# Shaping a nanobody against H+-ATPase subunit F

A protein surface that mixes nonpolar side chains, acidic groups and exposed backbone poses a problem of chemical balance. Covering the nonpolar parts is generally favorable, but every polar group that is stripped of water needs a new partner. That was the problem presented by H+-ATPase subunit F/Vma7 from Actinomycetes, whose sequence here may represent a single domain of the protein.

Target sequence: MARVAAIGERPRVAGLATAGVLVLPVTGPQDVRAAWARLPEDVGLVLLTPEAAGALPPETLDGPEPLLVVMPP

The binder was a nanobody (VHH), a single antibody domain with three variable loops, CDR1, CDR2 and CDR3, mounted on a framework.

Starting sequence: QVQLVESGGGLVQAGGSLRLSCTASGRTDDIYYDAWFRQAPGKERDRVSAINPYDDSPWYHDSVKGRFTISRDNAKNTVYLQMNSLKPEDTAVYYCAARSRLLGFILIISRYWGQGTQVTVSS

Predicted structure:
Amino acid sequence: MARVAAIGERPRVAGLATAGVLVLPVTGPQDVRAAWARLPEDVGLVLLTPEAAGALPPETLDGPEPLLVVMPP
Amino acid sequence: QVQLVESGGGLVQAGGSLRLSCTASGRTDDIYYDAWFRQAPGKERDRVSAINPYDDSPWYHDSVKGRFTISRDNAKNTVYLQMNSLKPEDTAVYYCAARSRLLGFILIISRYWGQGTQVTVSS
């Protein structure tokens, strides 16, 4: 089974840990890219805050894996 | 079902301007308009401009920055690309792109493409 991760601002994502989501809190665009690079290979779905999605390169958003979902604002 | 239709392409001399439109029809609350791409013959499809999902700010590829402007009119379900100071290197088929939205979430794996509109810039 693939894991679920979340990348974004701590207030938006911290509570997801109680649901078993691998939470990667970030405070800026470079943090987002670093968190992305460190995702474990068994992560199949990533939840992104809108700010986190806006910080990733376009080609990353267009990639086939992992599956990406952007949270509502 | 959602349909994307591009318009506004054509033949223009270098230095000229064109305005591309991409109109969506169908269940418009189910889509997120995000980008314009282009593809020249024998080349890969490249992202030209995009709308940032956080603050709707525009992103531009360096090759078009300062010359192209992306905008969105949600009331008309339309995305625009204003192209000024066109160069022969801008010659390509231009595609608008969108993604599905479910319960406010944008599903990145989903991707809708329009049919494309040809832009030809002569020197």

All structures and binding outcomes described here were computed, not measured. Residues are numbered sequentially along each chain, without an antibody numbering scheme. At each step, a script edited the current lead, the best design so far, and the variant was compared with that lead. The first lead was the starting nanobody, which the model could not place on the target with confidence.

## CDR3 and the target's strand

Step 1 made the CDR3 edit I109V, which left predicted binding about the same. Valine keeps the branched, nonpolar character of isoleucine with one carbon fewer. In the variant, V109 rested against L67 in a strand of the target, but the starting design offered no reliable contacts for comparison. The starting sequence remained the current lead.

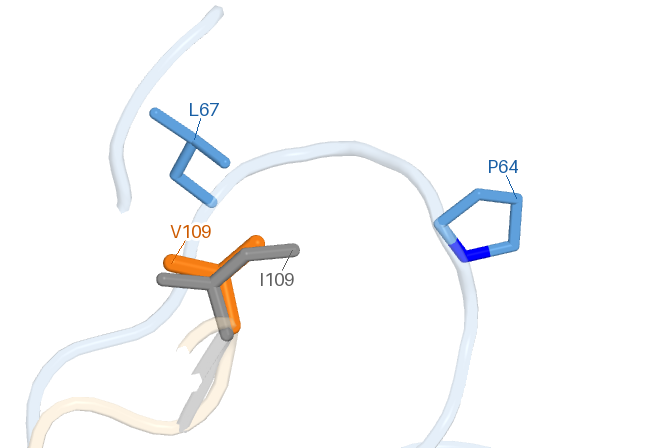
The I109V edit is shown near target P64 and L67, with the old side chain in gray, the new one in orange and target residues in blue. Dashes in these pictures mark polar contacts in a single prediction; some don't hold up in repeat predictions, and the text doesn't count them.

Step 2 paired I106L with I108T, both in CDR3, and was predicted to impair binding. The first edit moved a branch within a nonpolar side chain, while the second shortened a side chain and gave it a hydroxyl. Neither design had a dependable placement, so contacts could not explain the loss. Both edits were discarded.

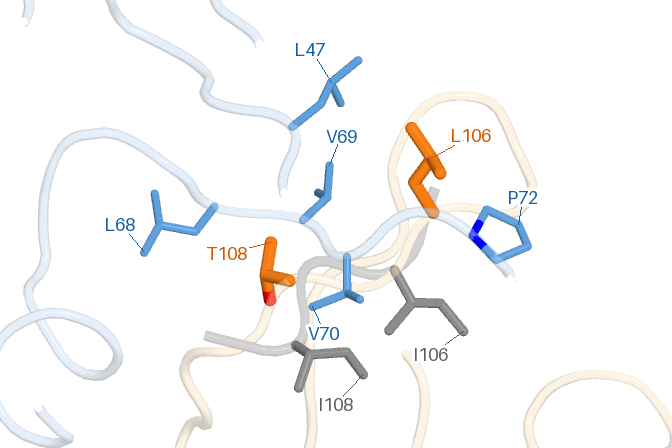
I106L and I108T appear with target L47, L68, V69, V70 and P72, with the old binder laid onto the new pose.

Step 3 combined N52S in CDR2 with I109N in CDR3, and the variant was more likely to bind, by the model. The nanobody now took up a defined position. Its S52 only grazed target G54, whereas N109 lay against target L67 and formed hydrogen bonds to the backbone of target G63 and L68.

An asparagine amide can donate and accept hydrogen bonds, which the side chains of isoleucine and valine cannot. That made N109 a plausible source of the gain, although its effect was not separated from that of S52. Both edits entered the current lead.

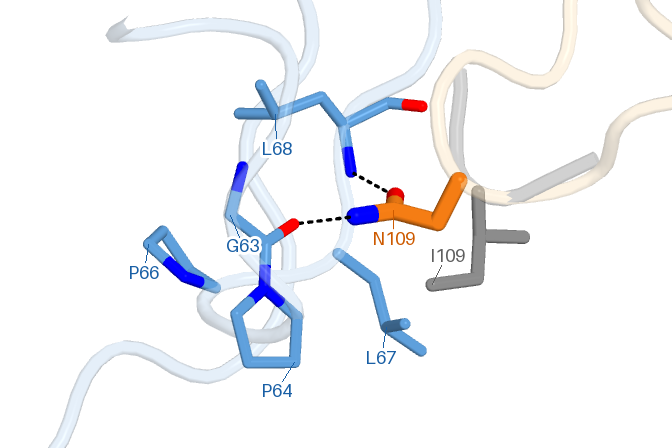
I109N is shown among target G63, P64, P66, L67 and L68.

## The helical surface and the adjoining strand

Step 4 introduced Y54Q and D55G in CDR2, which together were predicted to improve binding. Glutamine lay against the target's helical P50 and E51, as tyrosine had, and position 55 made no lasting contact before or after. The neighboring binder residue P53, however, gained contacts with target L61 and V70. A slimmer side chain followed by a flexible glycine may have let the loop settle closer. Both edits were kept.

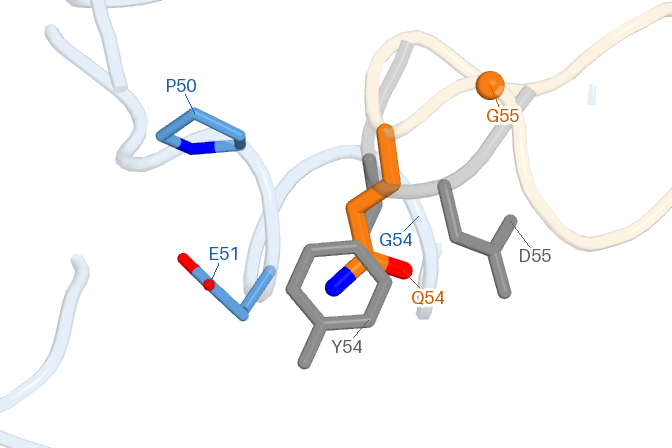
Y54Q and D55G are drawn beside target P50, E51 and G54.

With I108N in step 5, the nanobody became far less likely to bind, by the model. In CDR3, I108 had nestled against target L61, L68 and V70 while its backbone hydrogen-bonded to that of L68. Asparagine preserved that bond and added one to the backbone of L61, but packed only against L68. Binder P53 also lost target V70. An extra hydrogen bond apparently could not repay the lost nonpolar contact, and I108 stayed.

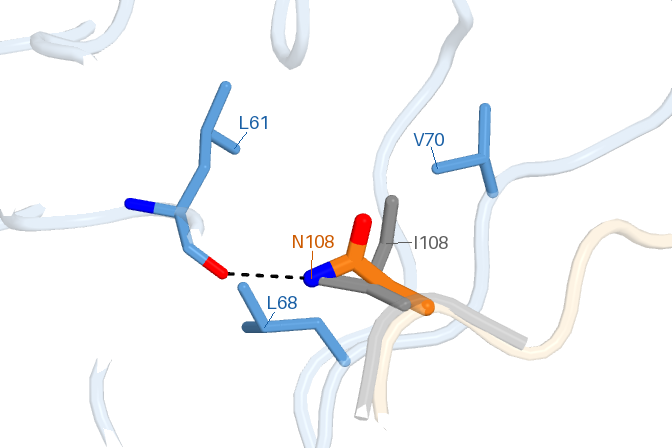
I108N is shown with target L61, L68 and V70.

Step 6 joined Q54G in CDR2 to G104T in CDR3 and was predicted to impair binding severely. Where glutamine had rested on target P50 and E51, glycine merely brushed P50 and P73. Threonine replaced the glancing contacts of G104 with target V70, M71 and P72 by a firmer one with P72, but binder I106 lost its packing against V70. Either lost coverage of the helix or crowding in CDR3 could have been responsible, and neither edit was retained.

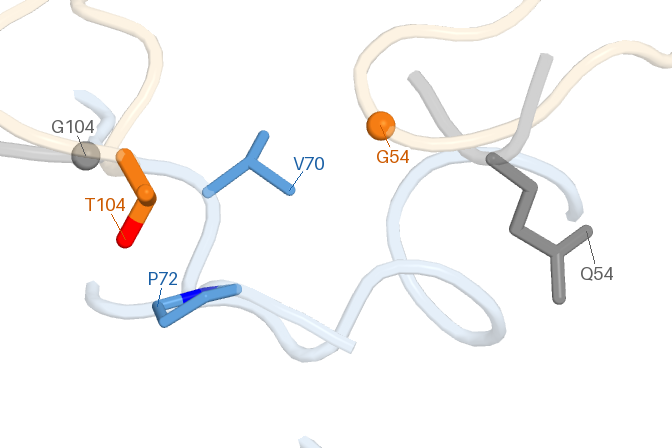
Q54G and G104T appear with target V70 and P72, with the old binder superimposed on the new pose.

In step 7, the CDR3 edits F105S and N109G made binding much less likely, by the model. F105 had covered target V69, M71 and P72, and N109 had bonded to the backbone of target G63 and L68. The variant, lacking both ring and amide, could no longer be placed reliably. It had probably lost a hold at each end of the strand, though the two costs could not be separated. The current lead stood.

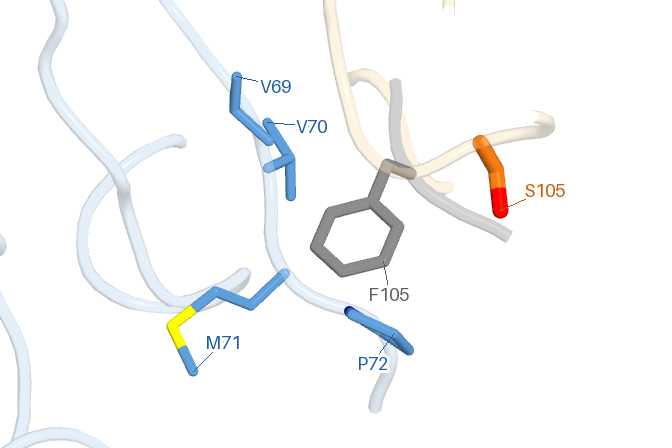
F105S is drawn next to target V69, V70, M71 and P72.

Step 8 tested I108E alone, and the model predicted a large impairment of binding. No dependable complex remained. Glutamate would have brought a charge among target L61, L68 and V70, whose side chains offer nothing to compensate for its lost water. Together with I108N, this suggested a need for a nonpolar residue here, and isoleucine was retained.

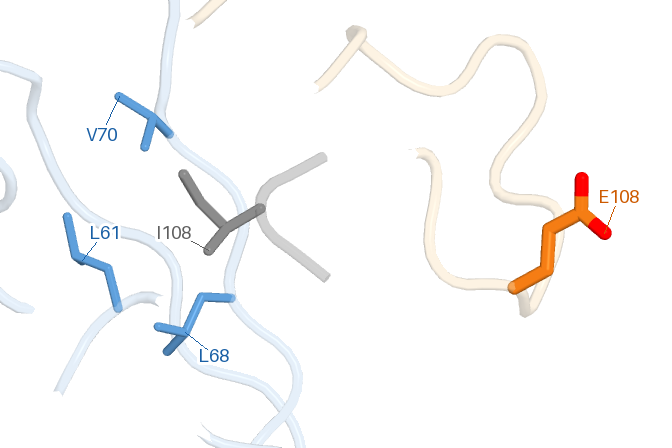
I108E is shown against target L61, L68 and V70, with the variant laid onto the earlier design's pose.

Step 9 made I106L on its own, an edit predicted to improve binding. Like isoleucine, leucine lay against target V70 and shared a backbone hydrogen bond with it. Elsewhere, binder N109 gained a bond to the backbone of target P66, while binder P53 lost target V70 and binder F105 and L107 lost target V69.

These mixed changes did not clearly explain the gain, although leucine, which branches farther from the backbone, may have eased the pairing of the chains. L106 joined the current lead. In hindsight, I108T was the likelier culprit in step 2, albeit in a different background.

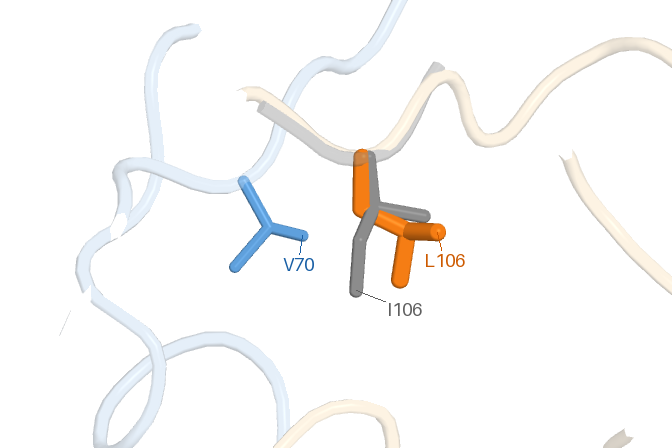
I106L is drawn beside target V70.

## Side chains facing the target's prolines

Step 10 restored the original tyrosine through Q54Y, leaving the nanobody far less likely to bind, by the model. Glutamine had lain against target P50 and E51, but the variant had no trustworthy placement. Tyrosine had reached those same residues before step 4, so its ring may have been harder to accommodate alongside G55 and L106. This single edit showed a preference for Q54 in the current lead, which was unchanged.

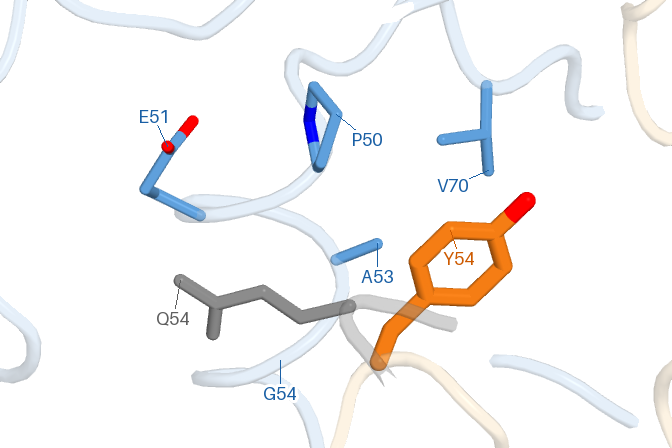
Q54Y appears with target P50, E51, A53, G54 and V70.

W59M in CDR2 and I108F in CDR3 came together in step 11 and were predicted to impair binding greatly. W59 had rested on target P58, and I108 on target L61, L68 and V70. The variant could not be positioned with confidence, although both new residues were nonpolar. Phenylalanine may have been too bulky, or methionine a poor substitute for a flat ring against proline. Both edits were dropped.

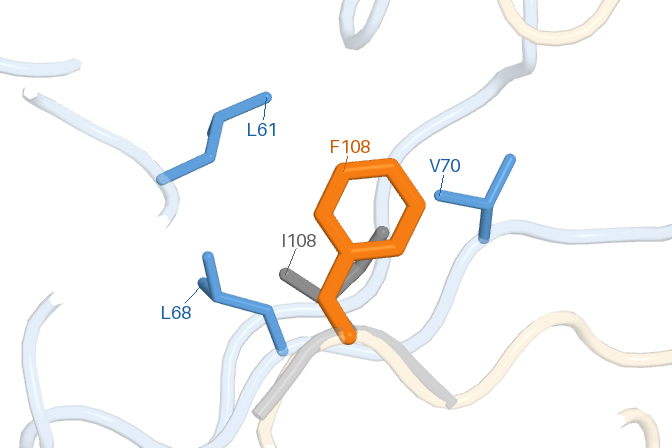
I108F is shown beside target L61, L68 and V70.

Step 12 brought F105T and L106Y into CDR3, and binding became much less likely, by the model. In the lead, F105 covered target M71 and P72 while L106 paired with target V70, but the variant found no reliable position. Threonine offered less nonpolar surface, and tyrosine may have crowded the strand. Whichever mattered more, the pair was rejected.

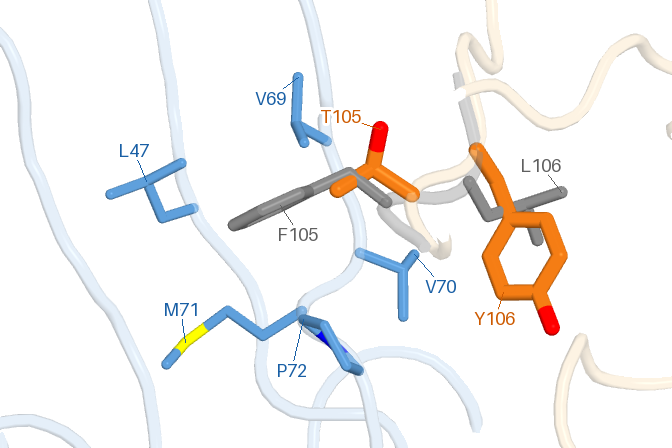
F105T and L106Y are drawn with target L47, V69, V70, M71 and P72.

## CDR1 and the periphery

The edit in step 13, Y33L in CDR1, was predicted to improve binding. Neither residue made a persistent contact with the target, so the contacts did not explain the result. An indirect effect on the neighboring loops was one possibility. L33 was carried into the current lead.

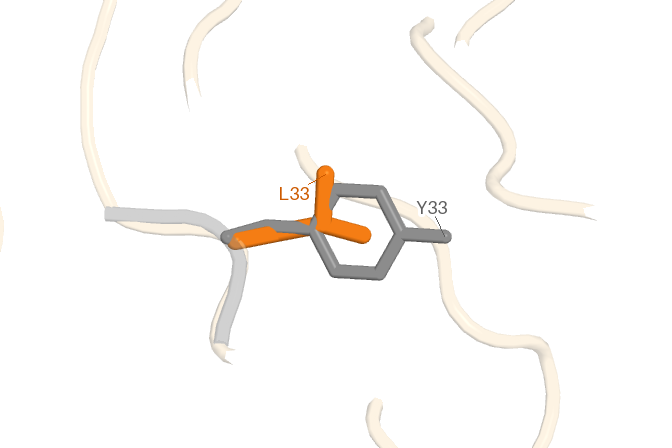
Y33L is shown with no target residue close enough to be drawn.

## Along the strand edge

Step 14 combined P53I in CDR2 with I108T in CDR3 and was predicted to impair binding sharply. I53 kept proline's contacts with target A53 and L61 and added V70. Binder R47 and L107 also gained contacts, with target E59 and V69 respectively. T108 still touched target L61 and L68, kept the backbone bond to L68 and added a bond to the backbone of L61, but it lost V70.

Added contacts therefore did not guarantee a better prediction. The resemblance to I108N pointed to polarity at position 108, although P53I also removed a constraint on the CDR2 backbone. Neither edit was kept.

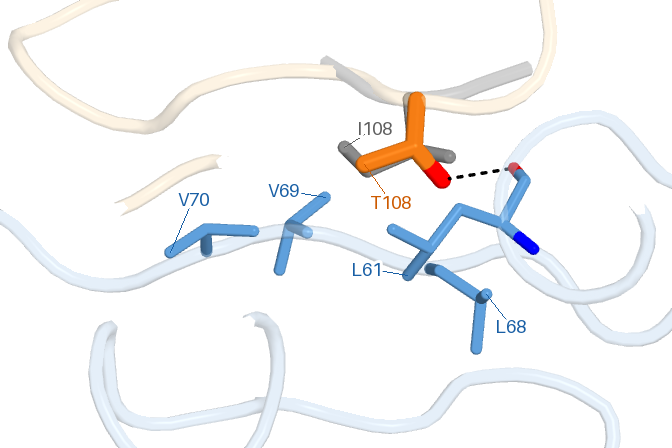
I108T appears among target L61, L68, V69 and V70.

After the CDR3 edits G104L and N109D in step 15, the nanobody was far less likely to bind, by the model. G104 had skimmed target V70, M71 and P72, while N109 had bonded to the backbone of target G63, P66 and L68. The variant had no credible placement. Leucine may not have fitted, and a charged aspartate side chain cannot donate hydrogen bonds to backbone carbonyls. Either could have caused the loss, and both were set aside.

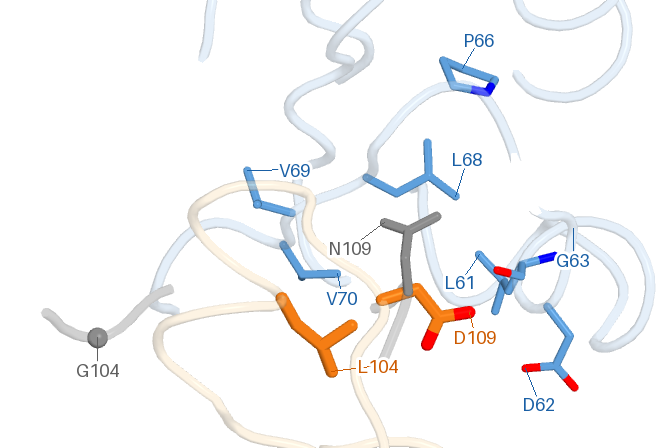
N109D and G104L are shown with target L61, D62, G63, P66, L68, V69 and V70, with the variant laid onto the earlier design's pose.

Step 16 paired F105S with L106N, and a large impairment of binding was predicted. F105 had covered target V69, M71 and P72, with L106 against target V70. With both CDR3 residues polar, the model found no convincing complex, probably because this nonpolar stretch had lost its partners. The current lead was retained.

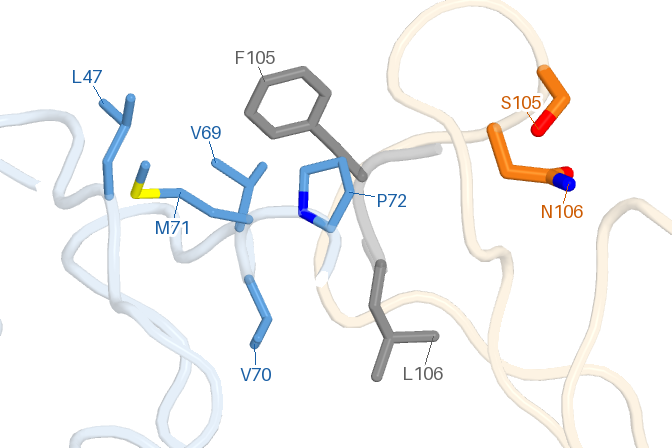
L106N and F105S appear with target L47, V69, V70, M71 and P72, with the variant superimposed on the earlier design's pose.

## The interface as a whole

The best design was the lead from step 13, carrying Y33L, N52S, Y54Q, D55G, I106L and I109N. By the model, it was far more likely to bind than the starting nanobody, and its interface was predicted with confidence.

Final sequence: QVQLVESGGGLVQAGGSLRLSCTASGRTDDIYLDAWFRQAPGKERDRVSAISPQGDSPWYHDSVKGRFTISRDNAKNTVYLQMNSLKPEDTAVYYCAARSRLLGFLLINSRYWGQGTQVTVSS

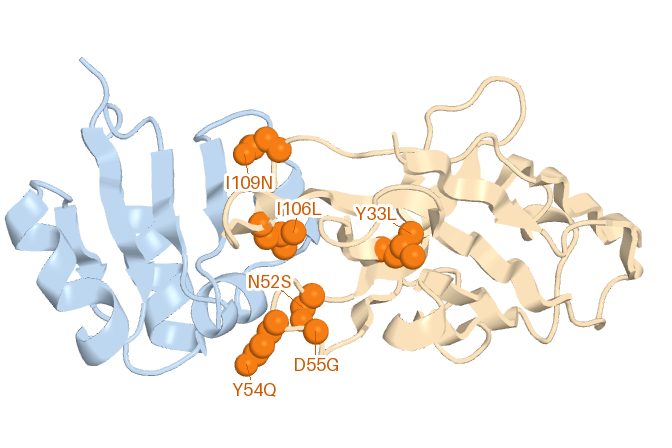
The final complex is shown with the target in pale blue, the binder in pale orange and side chains that differ from the start as orange spheres.

The predictions favored a CDR3 that paired its backbone with target L68 and V70 and covered the nonpolar surface around them. That meant an aromatic F105 over target V69, M71 and P72, leucine at 106, and isoleucine at 108 against target L61, L68 and V70. At 109, a neutral amide suited the exposed backbone of target G63, P66 and L68.

On the helical surface, the favored design set binder P53 against target A53 and L61, Q54 against P50 and E51, and W59 against P58. Binder R47, R99 and R111 formed salt bridges with target D62, though no edit tested them. Away from the contacts, the model preferred leucine to tyrosine at binder position 33.

The clearest things to avoid, by the predictions, were a polar or charged residue at 108 and a return to tyrosine at 54. Paired edits also cautioned, less directly, against small polar residues at 105, larger residues at 104, tyrosine or asparagine at 106, an aromatic ring at 108, and the loss of P53, W59 or the amide at 109.